Interviewer: The binder, a 94-residue minibinder, covers one helical face and a neighbouring patch of the transcriptional regulatory protein SrrA from an uncultured Oscillibacter species.

The target is: MMELVSRVRALLRRAGQGAQRRTLSCGAVTLDHDRHEVRVSDQPVSLTLKEYDLLHFLVRNPGMVFTREKLLSDVWGYDYEGGTRTVDVHVQTLRQKLGESAKIIQTVRGVGYRAGEGRT

The starting binder is: QHHESKLSEEEFDALMELYSAFLKENGNIDEVTLESLLSYIKENGSKKIASFVKENEKEIRKRYEKLKERGKEKGDPEPEAAYTMMAIMEIAAQ

Predicted structure:
């Protein structure tokens, strides 16, 4: 009886594990989307909501290049009244906060920005 | 009755380079103030950029406060450095 219950419980845990976590990694940067938490080399980094949303958008789409116009629309929203240069400001702020891991955010000249995997 | 951008695209790019240089020199962005960044831009920017900031300082400060207020109301405050740059860019684009 106890052994059967333990086996059933283990199976239920395994079945639920993948569905409960939304974590992303790029190089040394890890995002826990359910908690809105970011770590760089396992150290917590305090991001604003917009800094987090920008980072998350890029990292969930690795290797894809996004224009400033697309990033503004998708991260700030369709009725944001600021200019597309807001994206540049936030990328620079985000790079400062990421420190050595700033390299995961890549500028593609004449086009926009992308997240690249770091070393790995 | 119509408005033109007050800075060229090259001058917007130069503003971003000034911001990048300032951040390299000042390690903690959360301690950057509106005053320190405005002073940096006025002292290190081109004649056109420095004049733009000086001539529009009241409007830039007003936009800064509006951005800061909106962020606070939405529960998403951003660093003073970000609001300062956004305010400069928005006034220049009018």
């Amino acid at each position: 009886m106890m052994e059967l219950v333990s086996r059933v419980r283990a199976l239920l845990r395994r079945a639920g594990q993948g569905a409960q976590r939304r974590t992303l990694s790029c190089g040394a940067v890890t995002l826990d989307h359910d908690r809105h938490e970011v770590r760089v080399s396992d150290q917590p980094v305090s991001l604003t909501l917009k800094e987090y949303d920008l980072l998350h958008f890029l990292v969930r789409n690795p290797g894809m290049v996004f224009t400033r116009e697309k990033l503004l629309s998708d991260v700030w929203g369709y009725d944001y009244e600021g200019g597309t240069r807001t994206v540049d400001v936030h990328v620079q702020t985000l790079r400062q906060k990421l420190g050595e891991s700033a390299k995961i955010i890549q500028t593609v000249r004449g086009v926009g920005y992308r997240a690249g995997e770091g070393r790995t | 009755q119509h408005h033109e951008s007050k800075l060229s695209e090259e001058e917007f790019d130069a503003l971003m380079e000034l911001y990048s240089a300032f951040l390299k020199e000042n390690g903690n962005i959360d301690e950057v103030t509106l005053e320190s960044l405005l002073s940096y831009i006025k002292e290190n920017g081109s004649k056109k950029i420095a004049s733009f900031v000086k001539e529009n300082e009241k409007e830039i400060r007003k936009r800064y406060e509006k951005l800061k207020e909106r962020g606070k109301e939405k529960g998403d405050p951003e660093p003073e450095a970000a609001y300062t740059m956004m305010a400069i860019m928005e006034i220049a684009a009018q």

How do they meet?

Designer: The structures and all changes in binding are computed, with no measurement to confirm them. The binder's first and fourth helices lie against the target helix running through Arg85, Val89 and Gln96, while a binder loop reaches target Leu49 and His90.

Interviewer: What does E9F do in the first helix?

Designer: It is predicted to be harmless but no help, so it is not kept. Binder Glu9 forms a salt bridge with target Arg85, which phenylalanine only grazes. The bridge may be dispensable because binder Asp13 also pairs with that arginine.

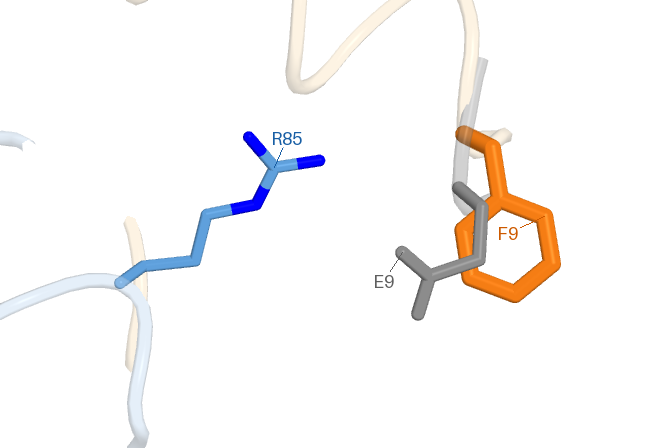
E9F beside target Arg85, with the old side chain gray, the new one orange and the target blue. Here and below, any dashes link polar atoms that lie close in one sampled model; the text goes by what most predictions agree on, which may be fewer bonds.

Interviewer: And E78K, in the loop before the fourth helix?

Designer: Predicted binding is much weaker than for the starting design. Binder Glu78 hydrogen-bonds to target His90 and rests against it. Lysine still touches the histidine but loses the bond, and binder Asp76 stops packing against target Leu49. The lost bond or the reversed charge could be responsible.

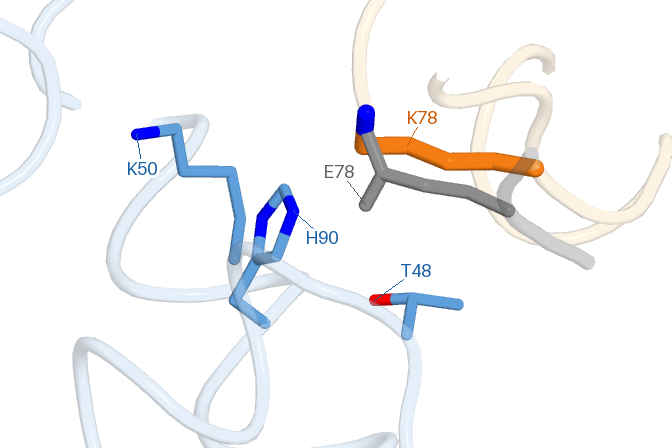
E78K with target Thr48, Lys50 and His90.

Interviewer: What about E78P?

Designer: It underperforms badly in silico, so binder Glu78 stays. Proline leaves target His90 and merely brushes Thr48. It may also strain the loop, but both replacements lose the histidine hydrogen bond, which suggests that this bond matters.

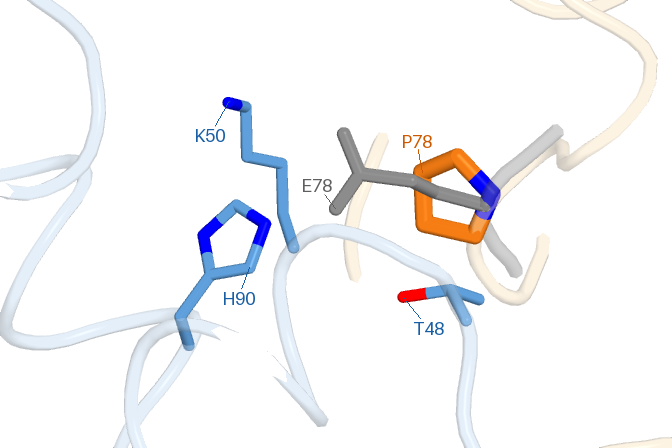
E78P with target Thr48, Lys50 and His90.

Interviewer: How does D76M fare in the same loop?

Designer: The predicted effect is neutral, and it is set aside. Binder Asp76 touches target Leu49 and hydrogen-bonds to its backbone. Methionine gives up the bond and lies against both Leu49 and Lys50.

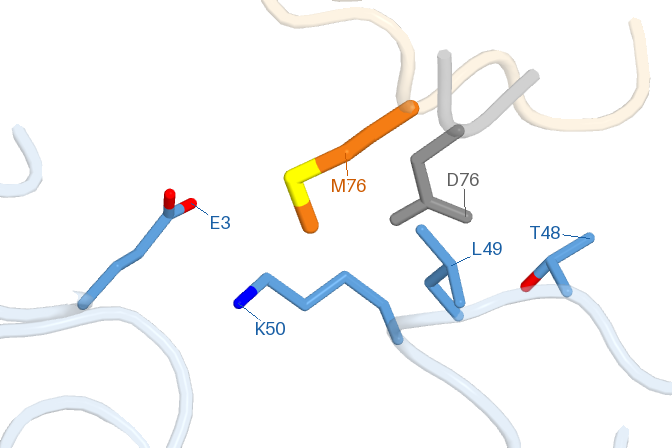
D76M with target Glu3, Thr48, Leu49 and Lys50.

Interviewer: And G27E, in the loop after the first helix?

Designer: It is expected neither to help nor to hurt, and is not adopted. Binder Gly27 hardly reaches target Gln96, and glutamate finds no lasting partner.

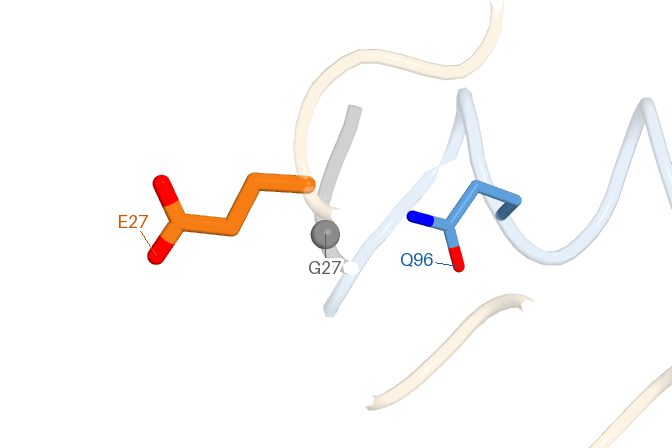
G27E with target Gln96.

Interviewer: What happens with D76G?

Designer: Predicted binding is about the same, so the start remains the best design so far. Glycine loses the contacts with target Leu49. Binder Glu78 meanwhile gains a hydrogen bond to target Thr48, approaches the like-charged Glu51 and stops packing against His90. With methionine also tolerated, the binder's Asp76 side chain looks optional.

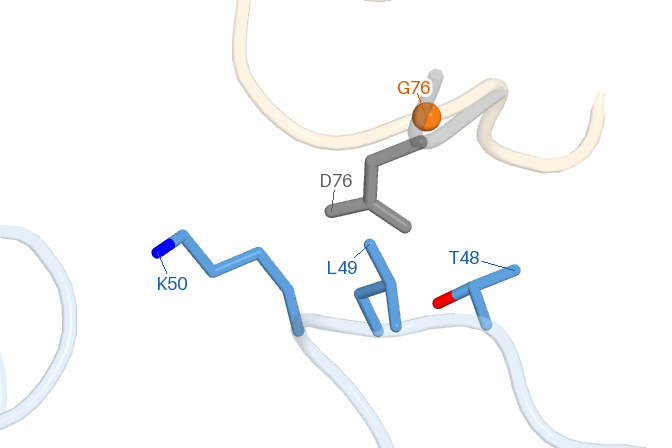
D76G with target Thr48, Leu49 and Lys50.

Interviewer: What about Y19E, in the first helix?

Designer: The predicted effect is negative, and tyrosine stays. Binder Tyr19 lies against target Val89 and Gln92 and hydrogen-bonds to Thr93. Glutamate only skims Gln92, although binder Met16 gains a backbone hydrogen bond to that residue. A shorter, charged side chain probably cannot replace a ring that covers surface while placing a hydroxyl.

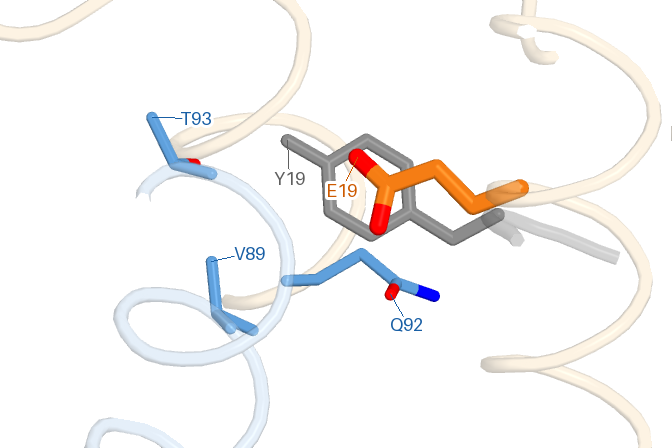
Y19E with target Val89, Gln92 and Thr93.

Interviewer: And A82W, in the fourth helix?

Designer: It is predicted to be very harmful and is dropped. Binder Ala82 scarcely meets target Val89. Tryptophan presses against Val89 and His90, and binder Glu78 gains a hydrogen bond to target Thr48. These added contacts don't explain the loss, though so large a ring may crowd the interface.

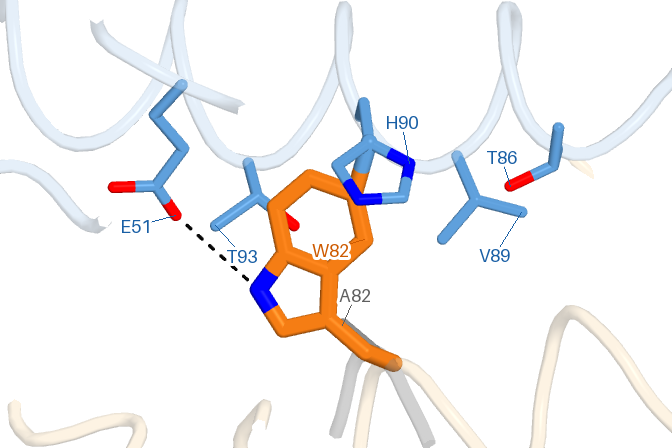
A82W with target Glu51, Thr86, Val89, His90 and Thr93.

Interviewer: What does F12R do in the first helix?

Designer: It outperforms the start in silico and becomes the best design so far. Binder Phe12 rests against target Arg85, whereas arginine puts a second positive charge near it. Like charges normally repel, so the contacts don't account for the gain.

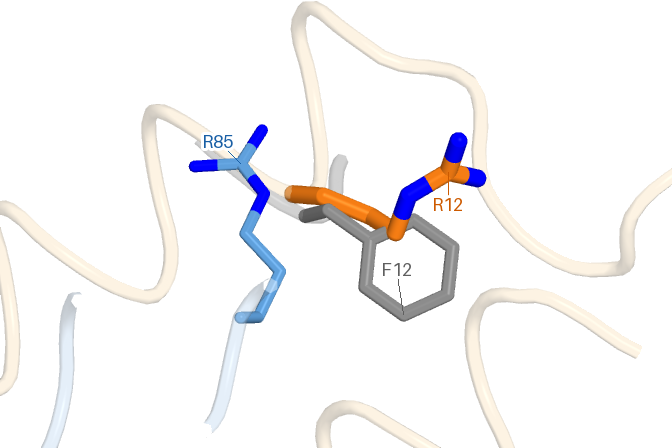
F12R with target Arg85.

Interviewer: With that carried forward, what about L23D, late in the first helix?

Designer: It is expected to hurt greatly and is rejected. Binder Leu23 lies against target Gln92 and Gln96, with a backbone hydrogen bond to the latter. The variant cannot be placed reliably on the target, so its contacts are unknown. Aspartate is costly to bury and a poor helix former, and either might contribute.

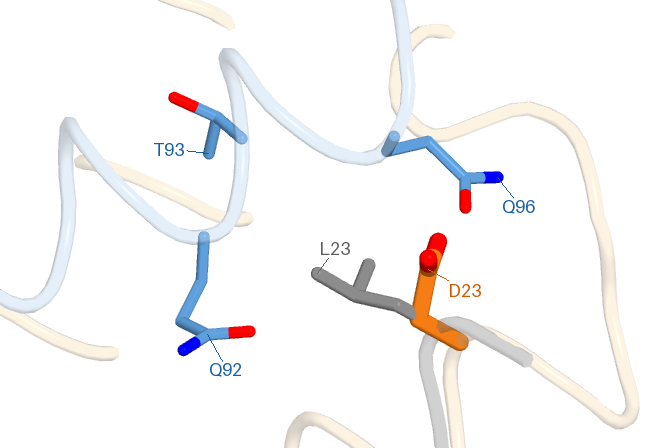
L23D laid onto the earlier design's pose, with target Gln92, Thr93 and Gln96.

Interviewer: And R12A?

Designer: Predicted binding is essentially unchanged, so binder Arg12 stays. Alanine removes the like charge beside target Arg85 and makes only glancing contact. Since it does about as well, the earlier gain probably comes from removing phenylalanine rather than adding arginine.

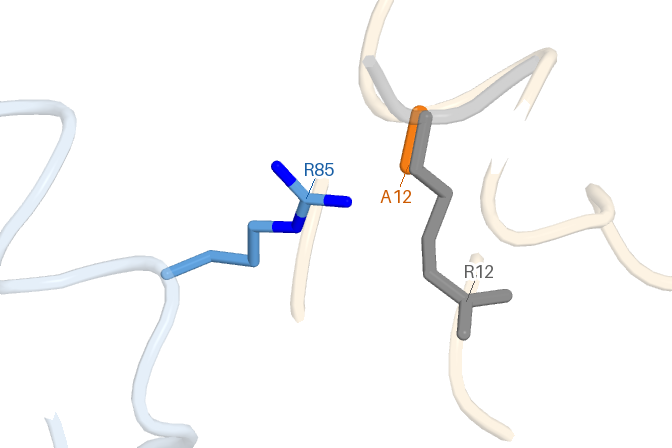
R12A with target Arg85.

Interviewer: How does L23A fare?

Designer: Predicted binding is stronger, making this the best design so far. Alanine keeps the backbone hydrogen bond to target Gln96 but gives up leucine's packing. Binder Tyr19 also loses its packing against target Val89, as does binder Ile29 against target Thr93. Fewer contacts don't explain a gain. Perhaps a small, uncharged, helix-friendly residue fits more easily than either leucine or aspartate.

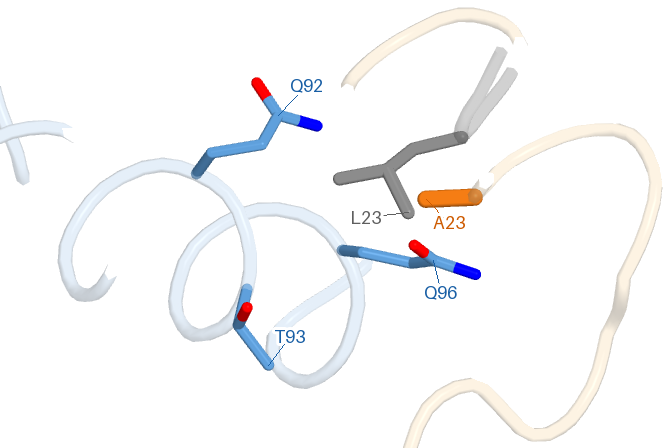
L23A with target Gln92, Thr93 and Gln96.

Interviewer: On top of F12R/L23A, what does E90D do in the fourth helix?

Designer: It performs about equally in silico and is not kept. Binder Glu90 rests against Gly82 in a target loop, while the shorter aspartate hydrogen-bonds to the backbone of neighbouring Gly83, apparently an even trade.

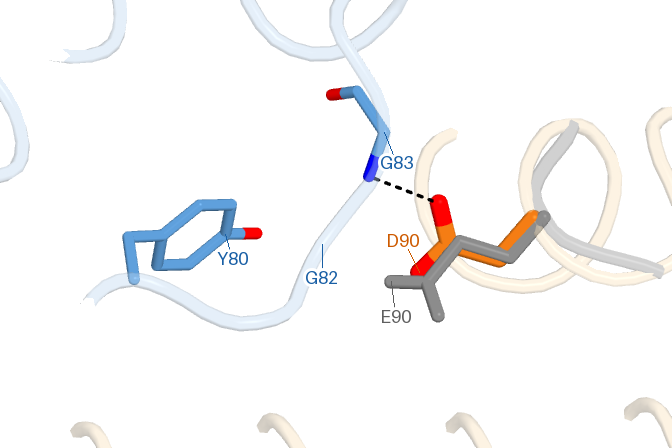
E90D with target Tyr80, Gly82 and Gly83.

Interviewer: And E43K, in the second helix?

Designer: This charge reversal is predicted to be harmless, with no gain to carry forward. Neither side chain has lasting contact with the target, which is probably why.

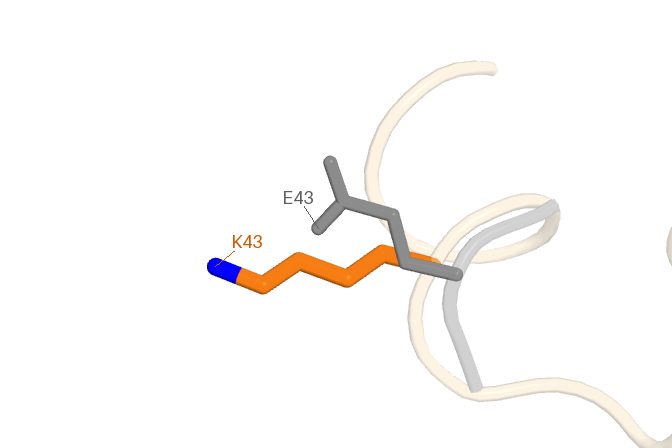
E43K, with no target residue close enough to draw.

Interviewer: What about M89L, in the fourth helix?

Designer: The predicted effect is neutral, and binder Met89 stays. Both side chains lie against target Arg85, suggesting that either hydrophobic shape will do.

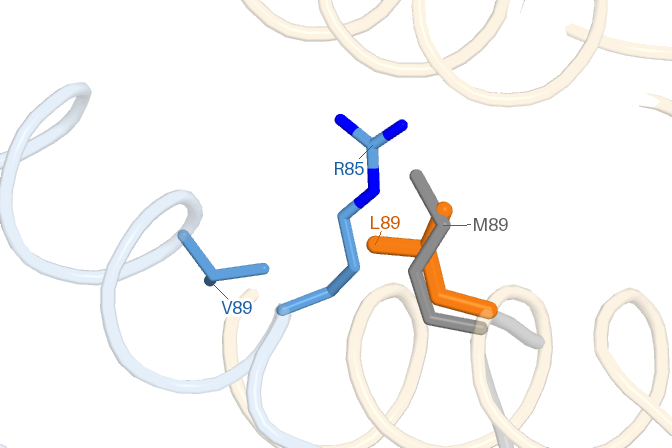
M89L with target Arg85 and Val89.

Interviewer: And S20G, in the first helix?

Designer: Predicted binding holds level, so the mutation is passed over. Binder Ser20 touches and hydrogen-bonds to target Gln92, which glycine hardly reaches. The backbone hydrogen bond to target Gln96 shifts from binder Ala23 to Asn26. The serine's bond appears expendable.

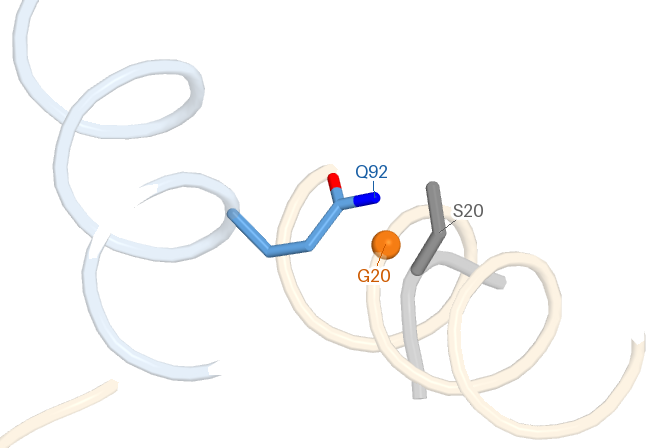
S20G with target Gln92.

Interviewer: What does E90Q do?

Designer: It is expected to make little difference and is not adopted. Like binder Glu90, glutamine rests against target Gly82, and it adds a hydrogen bond to that residue's backbone. Neither the charge nor the extra bond seems decisive.

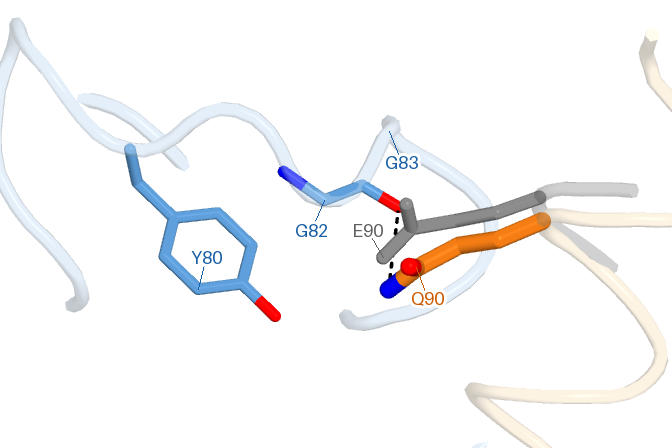
E90Q with target Tyr80, Gly82 and Gly83.

Interviewer: Which design is best overall?

Designer: F12R/L23A, which far outperforms the start in silico and has a confidently predicted interface.

Its sequence is: QHHESKLSEEERDALMELYSAFAKENGNIDEVTLESLLSYIKENGSKKIASFVKENEKEIRKRYEKLKERGKEKGDPEPEAAYTMMAIMEIAAQ

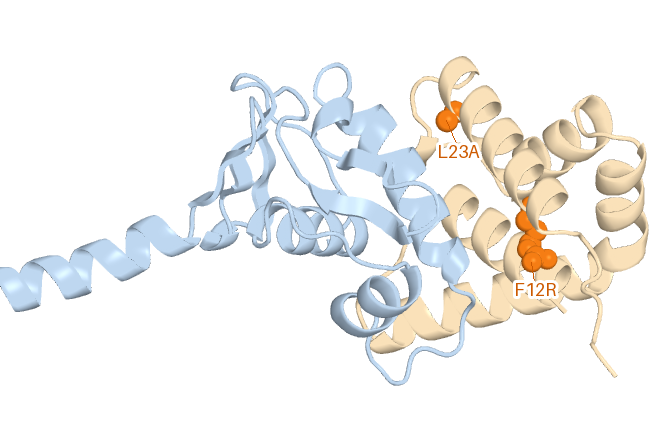
The final complex, with the target pale blue, the binder pale orange and the F12R/L23A side chains as orange spheres.

Interviewer: What does this target want from a binder?

Designer: The predictions favor keeping binder Glu78 as a hydrogen-bond partner for target His90, and binder Tyr19 as an aromatic residue that covers target Gln92 and bonds to Thr93. They prefer alanine at binder position 23, and arginine or alanine over phenylalanine at 12.

In the model, binder Met16, Met85, Met86 and Met89 provide hydrophobic cover from target Arg85 to Val89, while binder Glu9 and Asp13 pair with Arg85. Of these, only positions 9 and 89 are varied, and each tolerates its mutation, as do binder positions 20, 27, 43, 76 and 90.

The predictions argue against lysine or proline at binder position 78, glutamate at 19, aspartate at 23 and bulky tryptophan in place of Ala82. On this surface, more contact does not reliably mean stronger predicted binding.